The starting design was a 75-residue minibinder that laid its first and third helices against a largely helical surface of a chorismate--pyruvate lyase family enzyme from Methanopyri. Every structure here was predicted, and every binding outcome was computed from those structures rather than measured.

Target: MEVPLLEVLLYTDGSVTRILERFFEEVTIDPLETRKLKVEGREARLLGVPDGDTVYVRRVVIKVDGRPAILATSLARPDNLPGRLRRLVLQSRKPLGKMIEELRLETRREILRVEEARPSPEDEEILDVSVPKIPWREYLVYHRRTPMLLIRERFNPEVLGREG

Starting design: MTKKERRKLLRKLFPKVFKEVKEETNKLLKQGFTKEEVKQEMIKRYAKYAKLDKELWKDLIEIVLLIIDVIFKLS

Structure prediction before any mutation:
Amino acid sequence: MEVPLLEVLLYTDGSVTRILERFFEEVTIDPLETRKLKVEGREARLLGVPDGDTVYVRRVVIKVDGRPAILATSLARPDNLPGRLRRLVLQSRKPLGKMIEELRLETRREILRVEEARPSPEDEEILDVSVPKIPWREYLVYHRRTPMLLIRERFNPEVLGREG
Amino acid sequence: MTKKERRKLLRKLFPKVFKEVKEETNKLLKQGFTKEEVKQEMIKRYAKYAKLDKELWKDLIEIVLLIIDVIFKLS
């Protein structure tokens, strides 16, 4: 069965958090991990950096009304992050989409993949899911025609619109 | 109407609104209407909610426009 909220979230070019705020009383961001990562292969190619280049990784859980809804991972290319956004990515609980809006950055989003996958052990632990498949998406955010962020979002269908 | 009441009503309305907007958008798209023309038509269709509660109407219209963007992306 089609799940309207999930369909909008998976395919929107807009802020996932802003959409969630219309449907849920409280939307919070719980940080899981912030670190540096040397990227190679596909991720380096997508971000337009050489193999072995260092990016910032930010992982968070987006909760709606206290329930874990989205496990989000962002890879941020440091040389295309405005200085204020760089500090916020590393230190803030604020959603990246809202930070981009508040800084009035002209960005473009390109959805690369929208798929379903069996939940990983991390998905099961963090999202508290026990379903056979969860939807996920991957997209790039460009700033000044150059990649700035590679983002992956793994969605909890039990929270976001599973009817059962 | 309170903010909590608007949110609850919006959640109730959303599955029906999504279905209606999807069906009408697909119909108009097949007839050769542009995305902007579909948006204007759907804004007219939901204008009645402004008399009920202006803040509900604003939220509803924003969601309708998001749905239309998604439908055009998938078509």

On the binder's first helix, F14 and F18 covered a mostly nonpolar patch around target P4, L5, V8 and F23, while R7 and R11 hydrogen-bonded to the backbone of target F24 and F23. The third helix ran from target R18 and R22, past I19, to Y11 and D13. Each design was compared with the parent sequence, meaning the best one so far.

The first design made the swap V70→I on the third helix, where valine touched target Y11. Predicted binding hardly moved, and the parent sequence stood. Isoleucine also reached target V8 and T12, but binder K73 drew away from target Y11 and I111, which may have offset the gain.

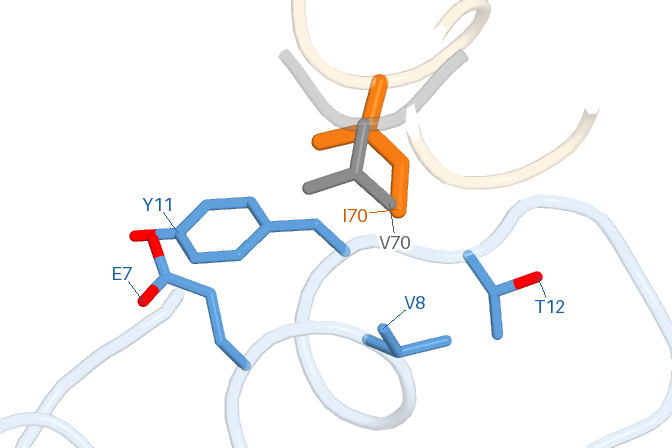
V70→I beside target V8, Y11 and T12, with the old side chain gray, the new one orange and target residues blue. Throughout, dashed lines are the polar contacts of just the one model drawn; a bond that most other predictions lack is treated as absent in the text.

R7→W replaced a first-helix arginine that lay along target F23, F24 and E25. The swap was predicted to weaken binding and was dropped. Tryptophan kept those neighbors, but the backbone hydrogen bond moved from target F24 to F23. A rigid ring probably adapted less well to the point where the target's helix became a loop.

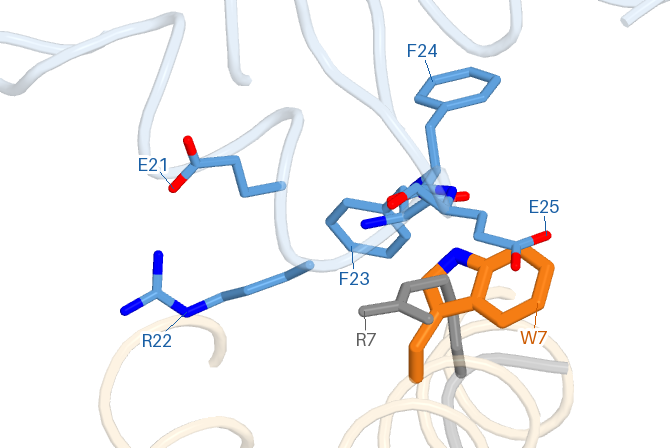
R7→W beside target F23, F24 and E25.

Farther along that helix, F18→N changed a ring that rested against target P4, E7 and V8. This was computed to be unfavorable. The asparagine could not be placed reliably, but a small polar amide would presumably cover that surface less well than phenylalanine.

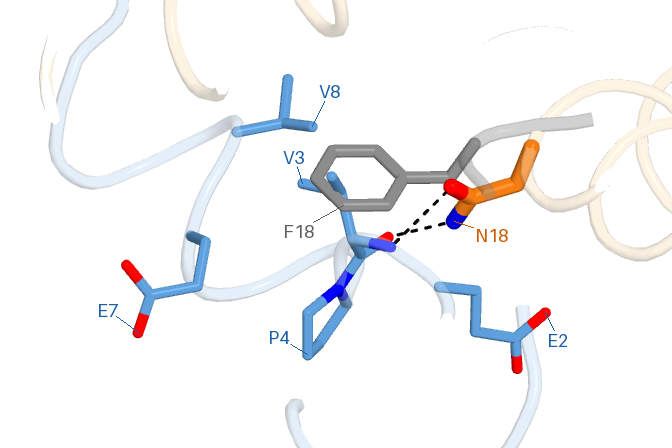
F18→N near target P4, E7 and V8.

R11→L exchanged the arginine that touched target F23 and bonded to its backbone. Binding was predicted to stay about level, so arginine remained. Leucine met target F23 and G164 without the hydrogen bond. New contacts, from binder K4 to target E25 and from binder R7 to the backbone of target E21, may have compensated.

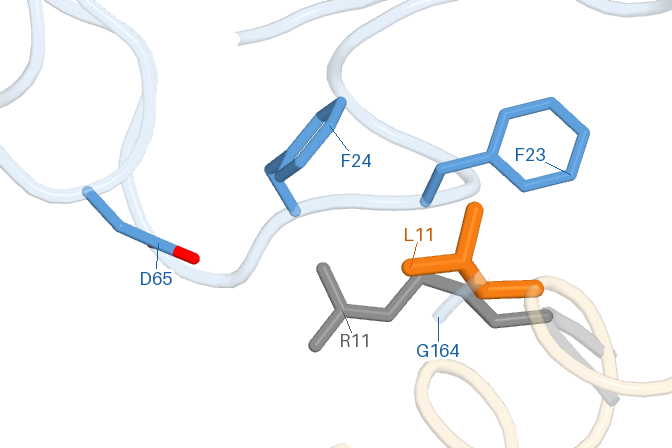
R11→L with target F23, F24 and G164.

Near the binder's C terminus, L74→F altered a residue that leaned on target Y11. Predicted binding weakened. Phenylalanine found no further partner, and binder K73 lost touch with target Y11 and I111, suggesting that the ring disturbed its neighbor.

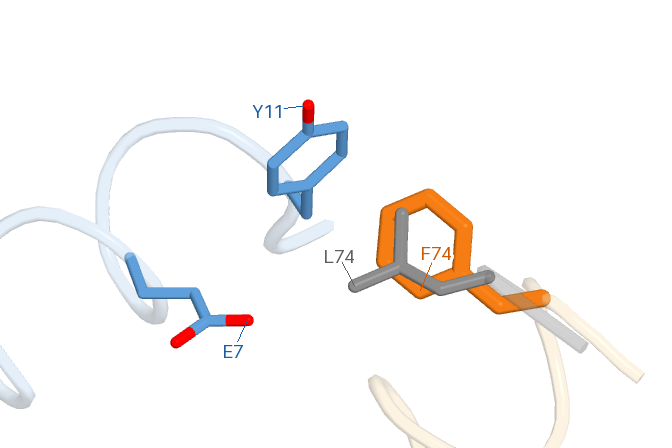
L74→F beside target E7 and Y11.

R7→K returned to the arginine lying along target F23, F24 and E25. This swap was predicted to strengthen binding, and the design became the parent sequence. Lysine kept those contacts and hydrogen-bonded to the backbone of target E21 as well as F24. Binder L10 and R11 gained contact with target F23 and F24, respectively, although binder E62 lost its salt bridge to target R22. A compact ammonium group on a flexible chain probably suited the carbonyls at this helix end better than arginine or tryptophan did.

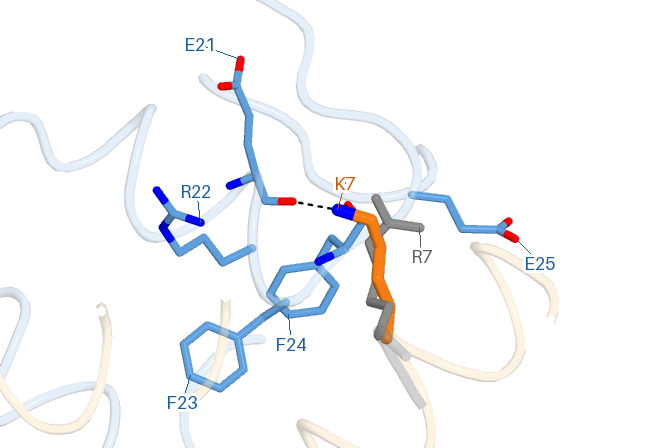
R7→K alongside target E21 through E25.

The next design combined K73→Y and L74→Y. Both old residues touched target Y11, and the lysine also met I111 and formed a salt bridge with D13. Together the swaps were computed to be unfavorable. Binder Y73 held no lasting contact, while Y74 stayed against target Y11 and bonded to its backbone. The lysine's lost contacts may have mattered, but neither swap was tested alone.

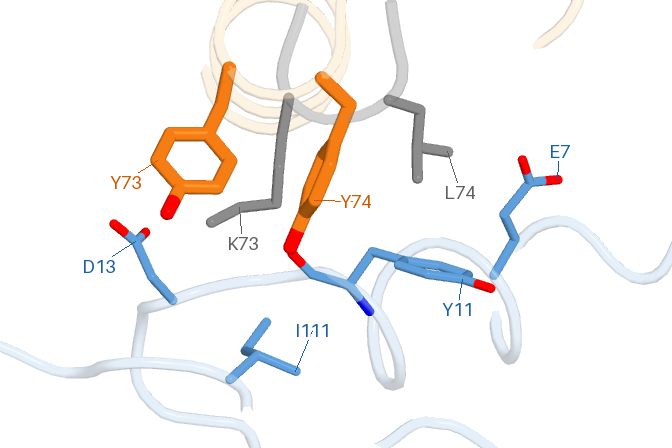
K73→Y and L74→Y near target Y11, D13 and I111.

K73→R put a different positive group in place of that lysine, beside target Y11, D13 and I111. The prediction was essentially unchanged, and lysine stayed. Arginine retained only the contact with target I111, while binder E62 regained its salt bridge to target R22. The bridge to target D13 therefore seemed dispensable, or its loss was offset.

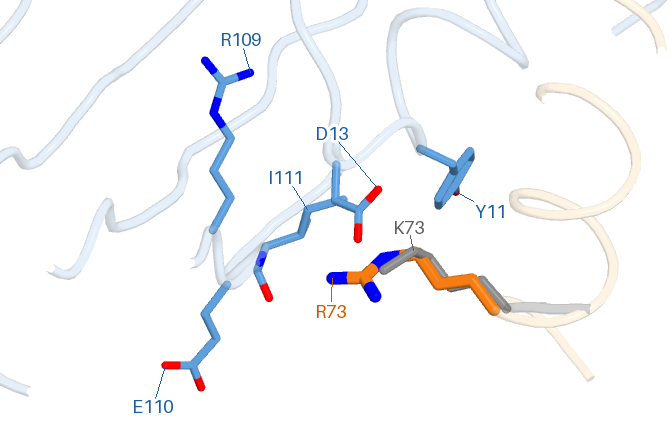
K73→R with target Y11, D13 and I111.

Near the binder's N terminus, K4→D reversed the charge of a lysine resting against target E25. The swap was predicted to weaken binding. Aspartate brought its negative charge close to the glutamate's, making repulsion the likely cause.

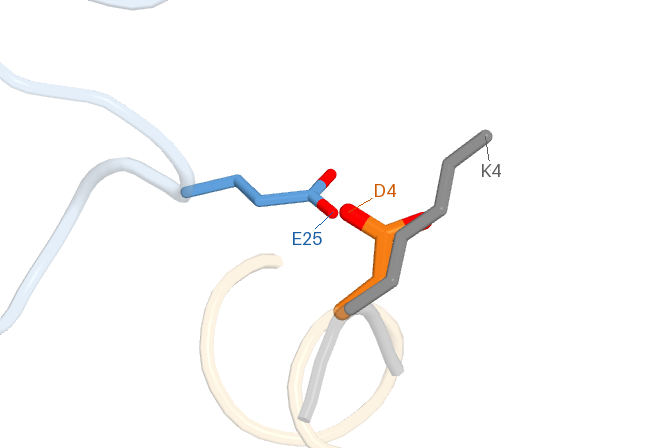
K4→D opposite target E25.

K73→W again replaced the lysine that touched target Y11 and I111 and paired with D13. The computed effect was unfavorable. Tryptophan preserved the first two contacts but not the salt bridge. Since arginine had lost that bridge without a penalty, the position seemed to prefer a flexible, positive side chain more generally.

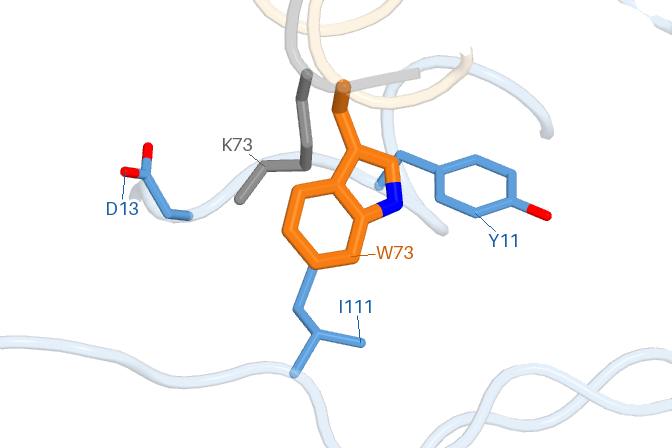
K73→W with target Y11, D13 and I111.

F14→I and I63→V changed both contacting helices at once. Binder F14 had touched target P4, L5 and F23, and binder I63 had touched target R22 and F23. The pair was predicted to weaken binding greatly. Each smaller residue reached only target F23, probably leaving the nonpolar center underfilled, although the cost could not be divided between them.

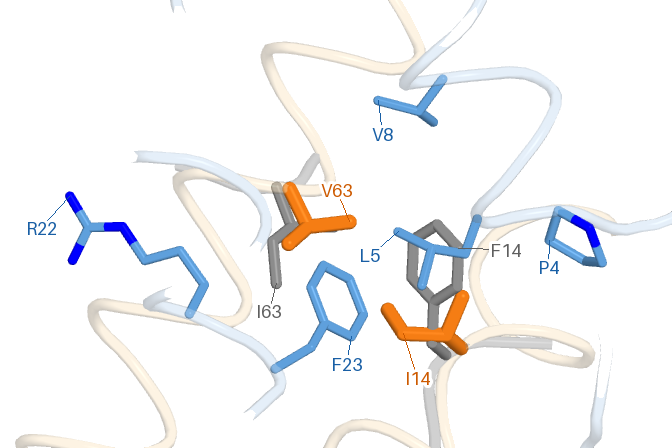
F14→I and I63→V among target P4, L5, R22 and F23.

V70→I was then made in the parent sequence carrying K7, where valine still touched only target Y11. Here it was computed to be favorable and was carried forward. Isoleucine again spanned target V8, Y11 and T12. In addition, binder F14 reached target V8, and binder K3 and K7 bonded to the backbone of target E25 and R22, respectively. The value of the extra methylene apparently depended on how the rest of the binder sat.

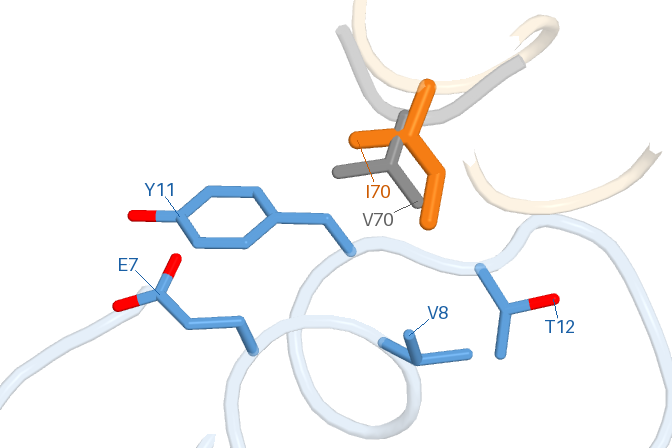
V70→I beside target V8, Y11 and T12.

K4→R lengthened the positive side chain lying against target E25. It made little difference to predicted binding and was not kept. Arginine added a salt bridge to that glutamate, but such pairs often yield little where water competes for both charges.

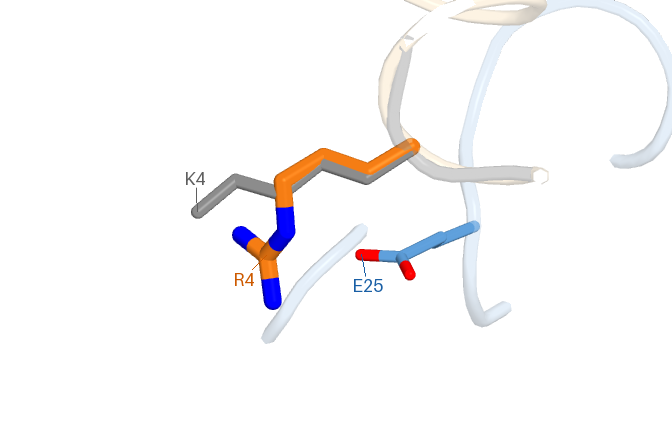
K4→R opposite target E25.

On the third helix, D59→Y replaced an aspartate that formed a salt bridge with target R22. The design was computed to be strongly unfavorable. Tyrosine still touched the arginine but could not pair with its charge, and binder K3 and K7 lost their recently gained backbone bonds. Binder E62 took up a bridge to target R22, which apparently could not make up for these losses.

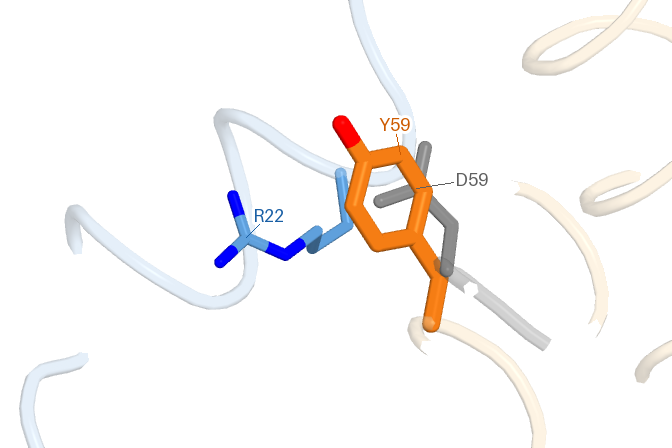
D59→Y beside target R22.

Another design joined L66→I with K73→R. The leucine touched target I19, and the lysine by now bonded to the backbone of target Y11 while pairing with D13. Predicted binding strengthened, and both swaps entered the parent sequence. The new residues kept the same partners, while binder E62 gained salt bridges to target R18 and R22, and binder K7 came near the like charge of target R22. The local contacts did not explain the gain, and neither swap was isolated in this background.

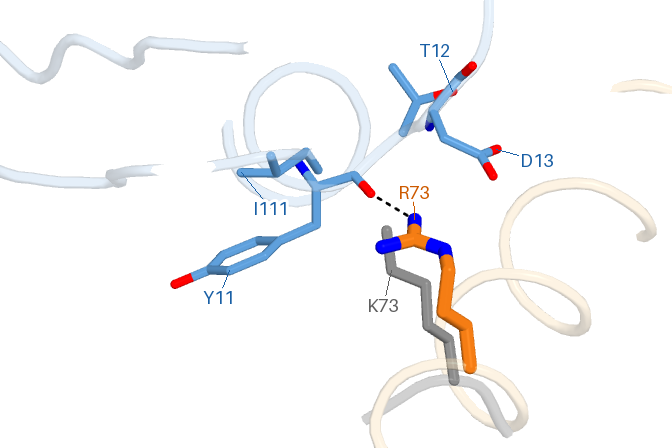
K73→R near target Y11, T12 and D13.

F14→R put a charged side chain in place of the ring seated among target P4, L5, V8 and F23. It was predicted to weaken binding severely and was discarded. No dependable position emerged for the arginine, but burying a charge among those nonpolar residues would likely have been costly.

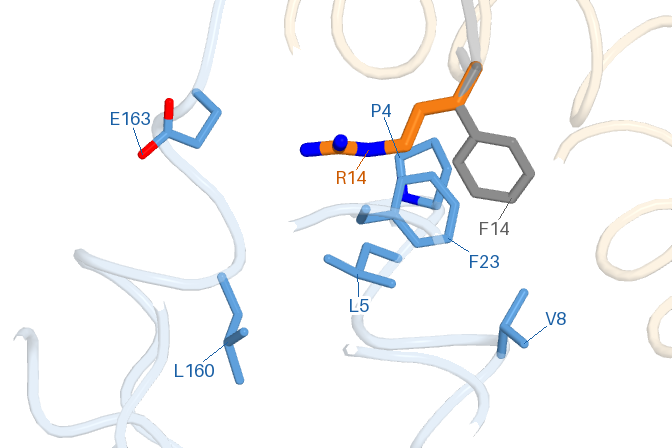
F14→R, laid onto the earlier design's pose, among target P4, L5, V8 and F23.

The best design overall carried R7→K, L66→I, V70→I and K73→R. It was computed to be far more favorable than the starting design, and its interface was predicted with confidence.

Final design: MTKKERKKLLRKLFPKVFKEVKEETNKLLKQGFTKEEVKQEMIKRYAKYAKLDKELWKDLIEIVLIIIDIIFRLS

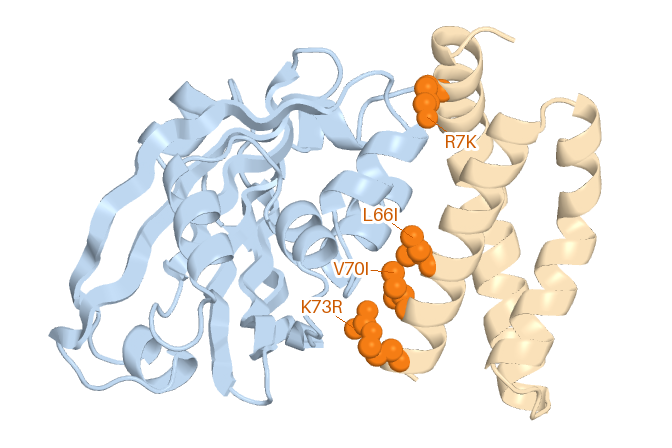
The whole final complex, with the target pale blue, the binder pale orange and side chains that differ from the start shown as orange spheres.

Taken together, the predictions favored a well-filled nonpolar center. Binder F14 and F18 supplied aromatic rings over the patch around target P4 and V8, while binder I63, I66 and I70 laid branched side chains along target F23, I19 and Y11. Around that center, they favored lysine at binder position 7 for the backbone at the end of the target's helix, and acidic residues at 59 and 62 facing target R22 and R18. Lysine or arginine served at binder position 4, near target E25, and at 73, near target D13. Binder position 11 tolerated leucine.

The predictions disfavored arginine at binder position 14, smaller side chains at 14 and 63 together, a small polar residue at 18, and negative charge at 4. They also disfavored every design that introduced an aromatic ring, whether at binder position 7, 59, 73 or 74.